The target is a bacterial VapC toxin, a ribonuclease of the PIN domain family. The site is a largely helical surface, where a hydrophobic patch is bordered by charged and polar side chains.

Target sequence: MNDKYFIDTNIFVYCFDESNTEKKVRSLTIIGEALQSGKGIISWQVVQEFLNVSTKKFVSPLKAVDAKSYLQKVLFPLCAVFPNLNIYQNTIEIQEKTGYSFYDSMIVASALSQDCSILFSEDLHNGMKIEDLQVINPFV

Starting design, a 90-residue minibinder: MTIEEIANSEELFEEFKKEVRDFLEEVFEELGEEEEGELYAELVINTLEKRFERGQLKRAVRLALFLVFQIGFGPSKADKLVEMFLEAFE

This is the structural model for those sequences.
Amino acid sequence: MNDKYFIDTNIFVYCFDESNTEKKVRSLTIIGEALQSGKGIISWQVVQEFLNVSTKKFVSPLKAVDAKSYLQKVLFPLCAVFPNLNIYQNTIEIQEKTGYSFYDSMIVASALSQDCSILFSEDLHNGMKIEDLQVINPFV
Amino acid sequence: MTIEEIANSEELFEEFKKEVRDFLEEVFEELGEEEEGELYAELVINTLEKRFERGQLKRAVRLALFLVFQIGFGPSKADKLVEMFLEAFE
């Protein structure tokens, strides 16, 4: 049984959300366990989405020095998936099968490419199973 | 005591956990975030307990402290706080 799991972008965003302590603590736990165990992973897409959101969309945007530090210390150590032809082809297939957005389908394709059994995501349908991947909303 | 000594002694590890808790609670109390400091200390301590017997305690402490300090101080200052704490155990 593969016990690897994939972490969607919003989990990282909630670590910085001072308005929701419960989601913040849960997110810190998930990311901390991923860094410690090496079983939780992300993709280049998650890195890009977080860097854009954290430097442009946060109420208090991360300064460049902080964004670079977070990239080096947290994001890049977790990043196990990079673009390739097969992932993009599978993204299109998943989009057709599920009706998800292209970018949500790419998250699923990336998780499947590493044989993850779990995808932690708030935005996708909780409990949905796509092949051997189960979507779990960690906040419910 | 050194991290290597702590990693090989359950008695020293219990003392070390108290040092970690005290540091976290003190740092966040000074920010006016005493309740959050207590929650973060519990989170870090639980992480360290899971990793104590795996032989990489220094890495585990560094990562766990960084994650909670970067919330209050930003990632760059978090690095400095972690290294300052760990210097006491070199």
């Amino acid at each position: 049984m593969n016990d690897k799991y994939f972490i969607d972008t919003n989990i990282f965003v909630y670590c910085f959300d001072e308005s929701n302590t419960e989601k913040k603590v849960r997110s810190l736990t998930i990311i901390g366990e991923a860094l410690q165990s090496g079983k939780g992973i992300i993709s280049w897409q998650v890195v890009q989405e977080f860097l854009n959101v954290s430097t442009k969309k946060f109420v208090s945007p991360l300064k460049a020095v902080d964004a670079k530090s977070y990239l080096q210390k947290v994001l890049f150590p977790l990043c196990a998936v990079f673009p390739n032809l097969n992932i993009y082809q599978n993204t299109i297939e998943i989009q057709e099968k599920t009706g998800y957005s292209f970018y949500d389908s790419m998250i699923v394709a990336s998780a499947l490419s590493q044989d993850c059994s779990i995808l932690f995501s708030e935005d996708l349908h909780n409990g949905m199973k796509i092949e051997d991947l189960q979507v779990i909303n960690p906040f419910v | 005591m050194t991290i290597e000594e702590i990693a090989n002694s359950e008695e020293l590890f219990e003392e070390f956990k108290k040092e970690v808790r005290d540091f976290l609670e003190e740092v966040f109390e000074e920010l006016g975030e005493e309740e959050e400091g207590e929650l973060y200390a519990e989170l870090v301590i639980n992480t360290l307990e899971k990793r104590f017997e795996r032989g990489q305690l220094k890495r585990a402490v560094r990562l766990a402290l960084f994650l909670v300090f970067q919330i209050g101080f930003g990632p760059s200052k978090a690095d400095k706080l972690v290294e300052m704490f760990l210097e006491a155990f070199e």

The hydrophobic patch includes the target's C15, F16, L28, I31, L35, Y70 and V74, with K24, E33, Q36, D66 and K73 around it. The binder lays helix 4 across the patch, flanked by helices 3 and 5. Each design is made from the best one so far, the parent, and compared with it. All structures and binding outcomes here are computed, and none has been measured.

## Design 1: T47R

With T47R applied, predicted binding to the target is reduced. In the parent, T47 on binder helix 3 rests against the target's Q36. With arginine there, the complex can't be modelled reliably, so there are no new contacts to read. A long, charged side chain may be hard to fit where a compact one sat, and threonine stays.

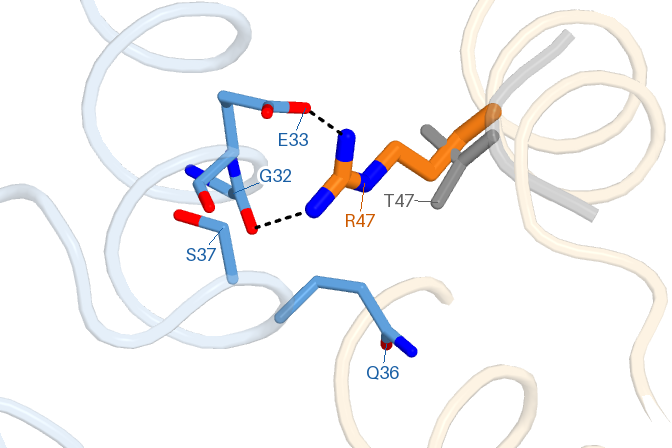
T47R beside the target's E33 and Q36, with the old side chain in gray, the new one in orange and target residues in blue. Throughout, dashed lines are the polar contacts of just the one model drawn; a bond that most other predictions lack is treated as absent in the text.

## Design 2: Q70A

The binder with Q70A is expected to bind more avidly than the parent. Q70, on helix 4, lies against the target's F16 and Y70, whereas alanine only grazes F16. Elsewhere, binder P75 gains a backbone hydrogen bond to target S69, and binder E36 loses its salt bridge with target K24. My reading is that removing a polar amide from an aromatic patch lets the surfaces settle together better. Q70A is carried forward.

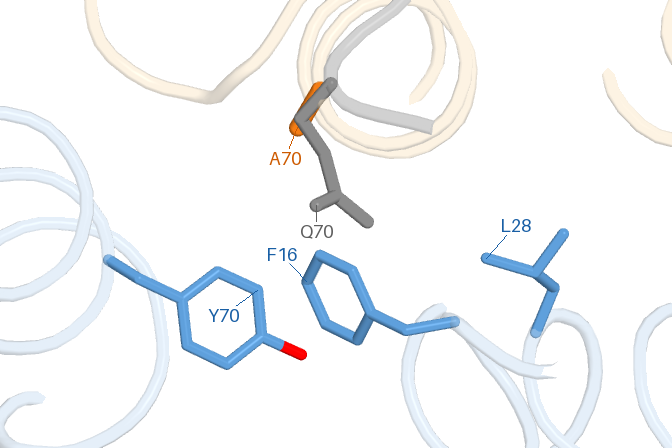
Q70A with the target's F16, L28 and Y70.

## Design 3: P75R

Under P75R, modelled affinity for the target drops sharply. P75, on helix 5, nestles against the target's D66, S69 and Y70 and makes that backbone hydrogen bond to S69. Arginine could in principle pair with D66, but no dependable binding arrangement emerges. Proline's compact ring and restricted backbone probably matter more than a possible charge pair, and the parent is retained.

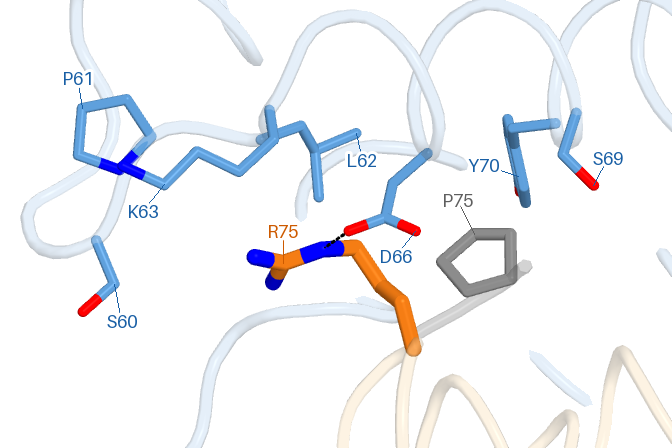
P75R near the target's D66, S69 and Y70.

## Design 4: K50E

For the K50E variant, predicted affinity stays about level with the parent. The replacement turns a salt bridge between helix 3 and the target's E33 into a pairing of two negative charges, while binder Y40 picks up contact with target K24. Such tolerance of a charge reversal suggests that the bridge contributes little, perhaps because water screens it. K50 stays.

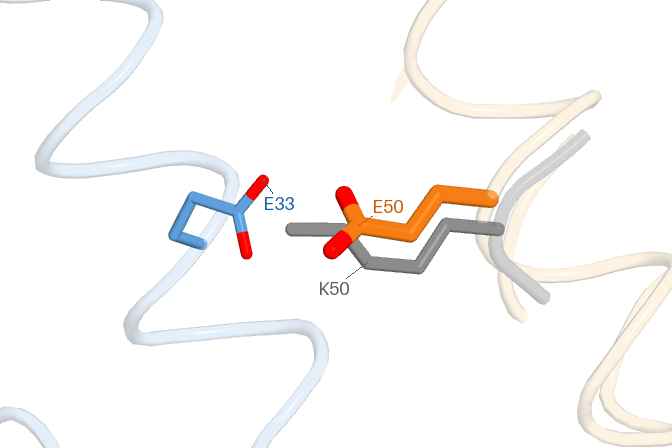
K50E opposite the target's E33.

## Design 5: A60Y

With A60Y, binding is predicted to weaken. A60, on helix 4, hydrogen-bonds to the target's Q36 through its backbone, and tyrosine trades that for side-chain contact with the same residue. Binder L63 also loses touch with Q36, and binder P75 loses its bond to target S69. The ring seems to get in the way of a close approach, so alanine is kept.

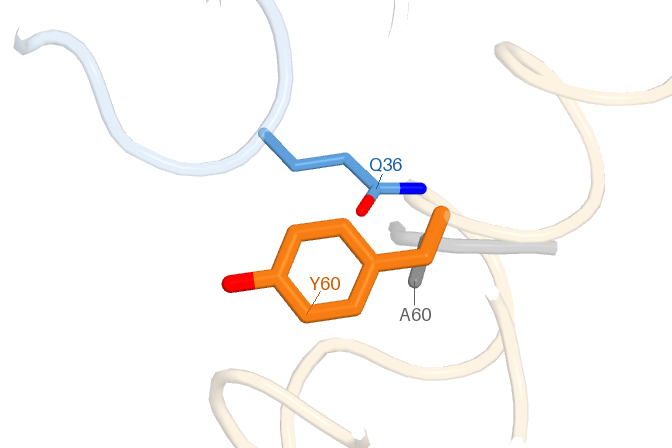
A60Y next to the target's Q36.

## Design 6: L67F

The L67F binder is predicted to bind far less avidly than the parent. L67 sits in the middle of helix 4, against the target's I31 and L35. With phenylalanine, the binder's placement on the target becomes uncertain. Both side chains are hydrophobic, so the likely problem is shape, with a rigid ring unable to fit the space that leucine fills. The replacement is dropped.

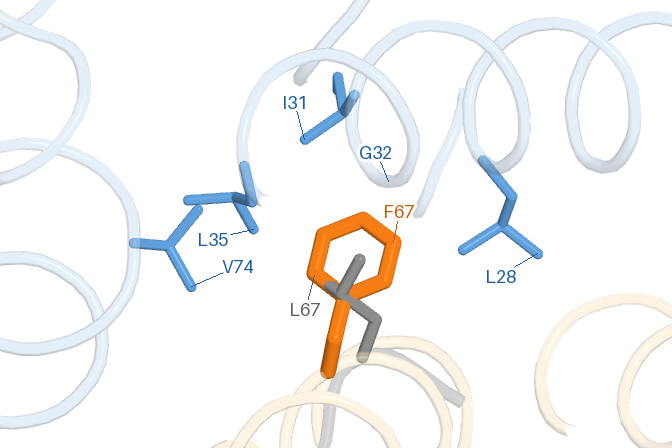
L67F among the target's L28, I31, L35 and V74.

## Design 7: L67M

Under L67M, computed affinity goes down. Methionine keeps leucine's contacts with the target's I31 and L35 and also reaches L28 and V74, so the contacts alone don't explain the decline. Ordering a flexible side chain may cost more than the extra reach returns. Together with L67F, this points to a preference for leucine's branched shape, and L67 remains.

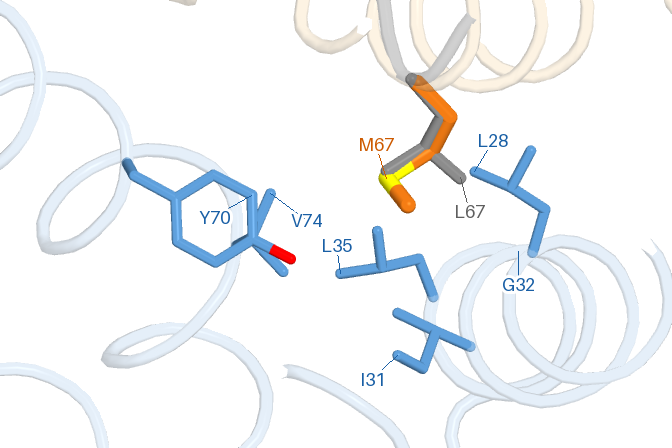
L67M with the target's L28, I31, L35 and V74.

## Design 8: P75H

For the P75H variant, predicted affinity falls steeply relative to the parent. Proline's fit against the target's D66, S69 and Y70 gives way to a complex that can't be modelled with confidence. Histidine and arginine differ in shape and charge, but both are larger than proline and free up the backbone, which may be the common cause. P75 stays.

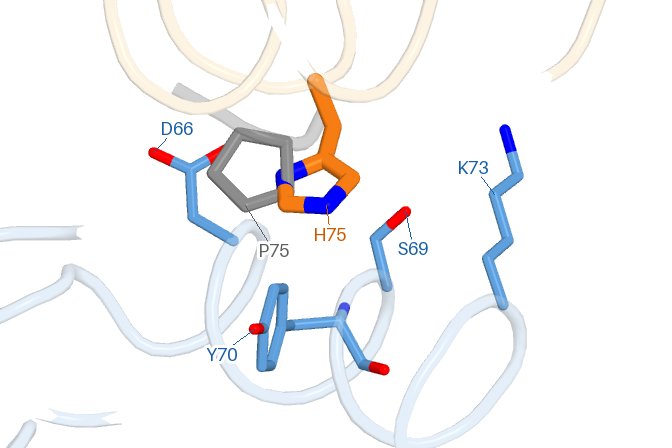
P75H beside the target's D66, S69, Y70 and K73.

## Design 9: I71V

With I71V applied, binding is presumably enhanced, going by the prediction. In the parent, I71 on helix 4 touches the target's C15, F16 and L28. Valine keeps all of these and adds K24, while binder L67 shifts its contact from target L35 to L28. Valine has the same beta-branching with one carbon fewer, which plausibly lets the helix sit more snugly. I71V joins the parent.

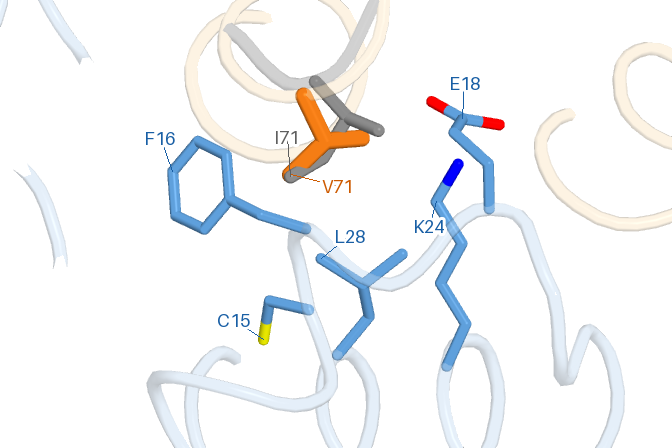
I71V with the target's C15, F16, K24 and L28.

## Design 10: L43I and D79W

The binder with L43I and D79W is expected to bind much less avidly than the parent. L43, on helix 3, lies against the target's L28 and T29, and D79, on helix 5, forms a salt bridge with target K73. The variant has no trustworthy bound structure. Isoleucine moves a branch closer to the backbone and tryptophan swaps a charge for bulk, so either or both could be responsible. Neither is kept.

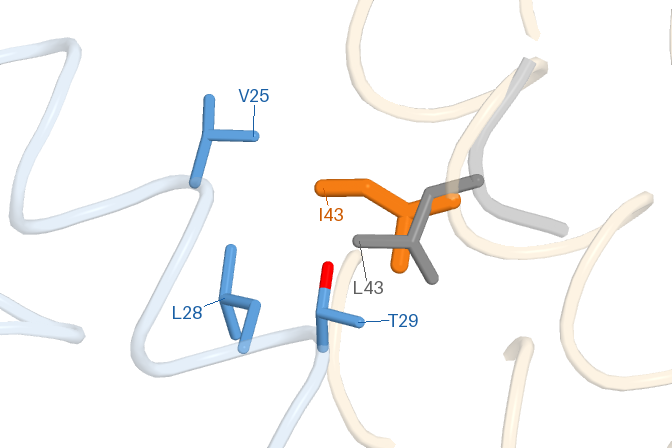
L43I near the target's V25, L28 and T29.

## Design 11: L63I

Under L63I, modelled affinity goes up. In the parent, L63 on helix 4 touches only the target's Q36, while isoleucine engages L35 as well. Binder L43 gains target V25, binder L67 moves back from target L28 to L35, and binder V71 lets go of target K24 and L28. The shifted branch appears to suit the surface around L35, though the rearrangement may contribute too. L63I is carried forward.

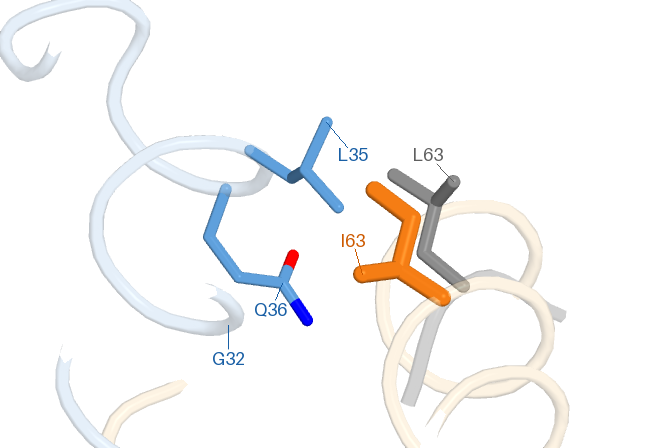
L63I facing the target's G32, L35 and Q36.

## Design 12: R51Y and F66W

For the variant with R51Y and F66W, predicted affinity rises above the parent's. R51, on helix 3, has no stable target contact by this point, whereas tyrosine leans on the target's Q36. On helix 4, tryptophan keeps phenylalanine's contacts with target K73 and V74 and extends to Y70.

Binder R59, I63 and S76 also gain contact with target Q36, G32 and D66, respectively, while binder Y40 loses target L28. Both new rings plausibly cover more target surface, but their contributions can't be separated. Both are kept.

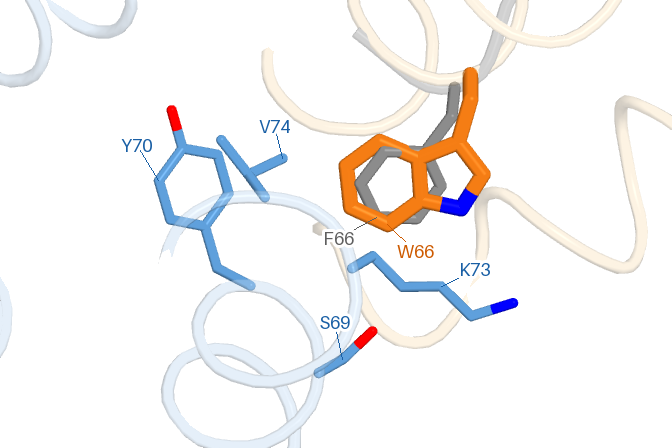
F66W with the target's Y70, K73 and V74.

## Design 13: Y40P

With Y40P applied, predicted binding is greatly reduced. Y40, on helix 3, both hydrogen-bonds to the target's K24 and rests against it, and proline makes no lasting target contact. Binder L39 also loses target T21, and binder I63 loses target G32. Besides removing the ring and its hydroxyl, proline may distort the helix. Tyrosine stays.

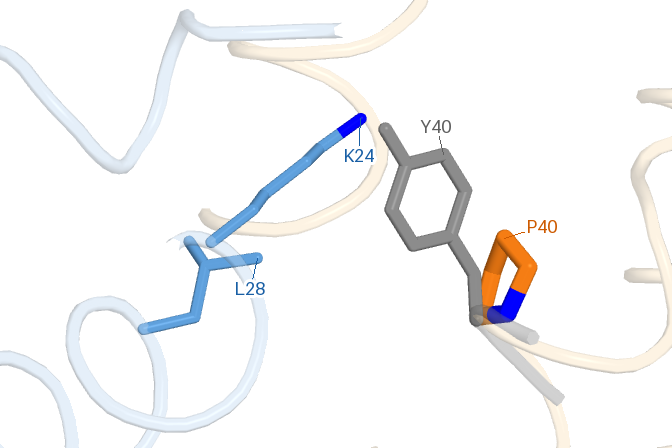
Y40P near the target's K24 and L28.

## Design 14: D79Q

The D79Q binder should, by the prediction, bind less avidly than the parent. Aspartate's salt bridge with the target's K73 becomes a glancing contact from neutral glutamine. The charge therefore seems useful here, unlike at position 50. That also fits the design containing D79W, without clearing L43I of a role there. D79 is retained.

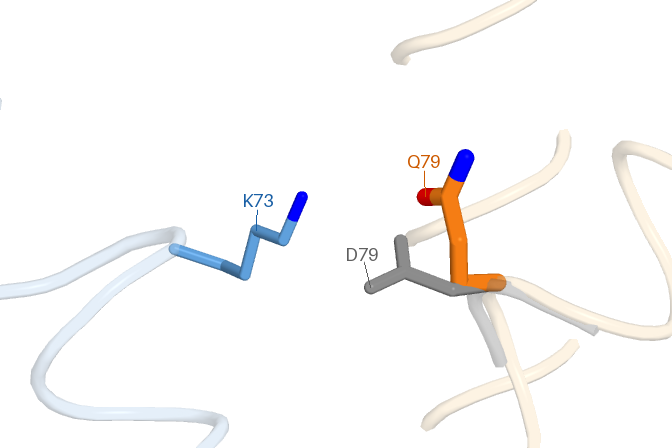
D79Q opposite the target's K73.

## Design 15: I63L

Under I63L, which restores the starting residue, computed affinity goes down. Leucine still touches the target's L35 and Q36 but misses G32. Binder R59 loses its hydrogen bond to the target's L35 backbone and its contact with Q36, and binder L67 loses target I31. New contacts from binder Y40, L43 and V71 to target L28 or T29 apparently don't compensate. Isoleucine is thus favored in two backgrounds, and it stays.

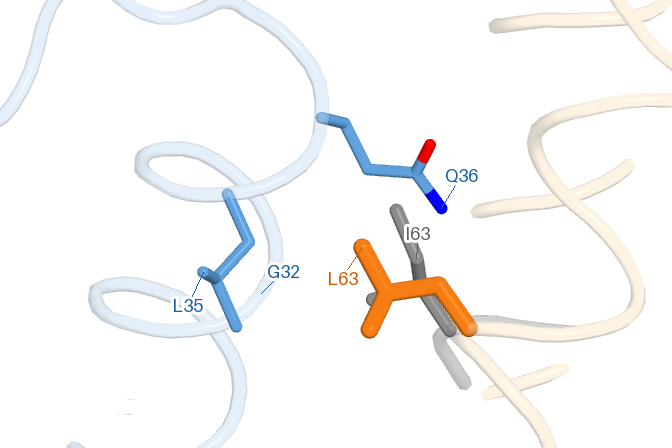
I63L beside the target's G32, L35 and Q36.

## Design 16: Y40K

For the Y40K variant, predicted affinity falls far below the parent's. Lysine puts a positive charge beside the target's K24, where tyrosine offered a hydrogen bond and a flat surface. Binder E36 regains its salt bridge to K24, but the binder's own E33 approaches the like-charged target E18, and binder L39, I63 and W66 lose target T21, G32 and Y70, respectively. Since proline also fares badly, losing tyrosine is probably the shared problem, with repulsion adding to it here. Y40 is kept.

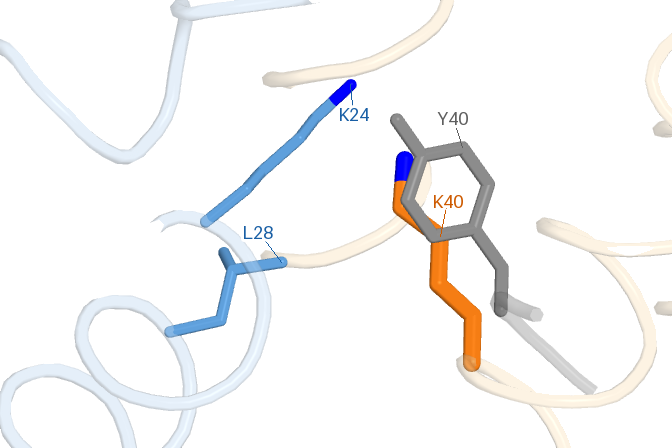
Y40K with the target's K24 and L28.

## Design 17: F28Y

With F28Y applied, binding is expected to be roughly maintained. This position is on binder helix 2, and neither ring makes a stable contact with the target. The added hydroxyl presumably has nothing at the interface to act on, and the parent is left unchanged.

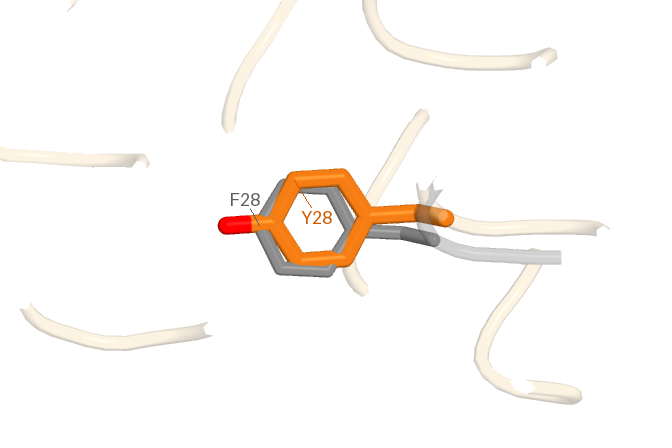
F28Y on the binder, with no target residue close enough to show.

## What this target wants

The best design overall is design 12, which carries R51Y, L63I, F66W, Q70A and I71V. It is predicted to bind far better than the starting design, with a confidently modelled interface.

Final sequence: MTIEEIANSEELFEEFKKEVRDFLEEVFEELGEEEEGELYAELVINTLEKYFERGQLKRAVRIALWLVFAVGFGPSKADKLVEMFLEAFE

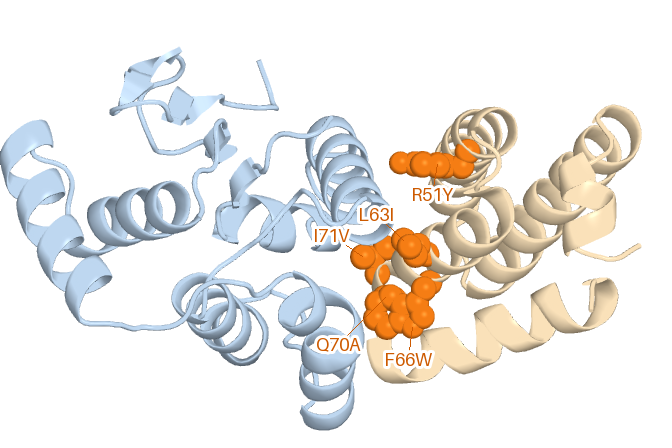
The final complex, with the target in pale blue, the binder in pale orange and side chains that differ from the start as orange spheres.

The predictions favor closely fitted, nonpolar side chains along binder helix 4: isoleucine at 63 against target G32, L35 and Q36, leucine at 67 against I31 and L35, alanine at 70, and valine at 71 against C15 and F16. Position 60 does better small, with its backbone bonded to target Q36. Tyrosine at 51 and tryptophan at 66, reaching target Q36 and the Y70, K73 and V74 cluster, are favored as a pair.

On the flanks, the predictions favor binder Y40 at target K24, P75 against target D66, S69 and Y70, and a negative charge at 79 for target K73. The charge at binder position 50 appears to matter little. They argue against extra bulk at binder positions 47, 60 and 75, phenylalanine or methionine at 67, and proline or lysine at 40. Across this site, a side chain's shape seems a better guide than how many target residues it can reach.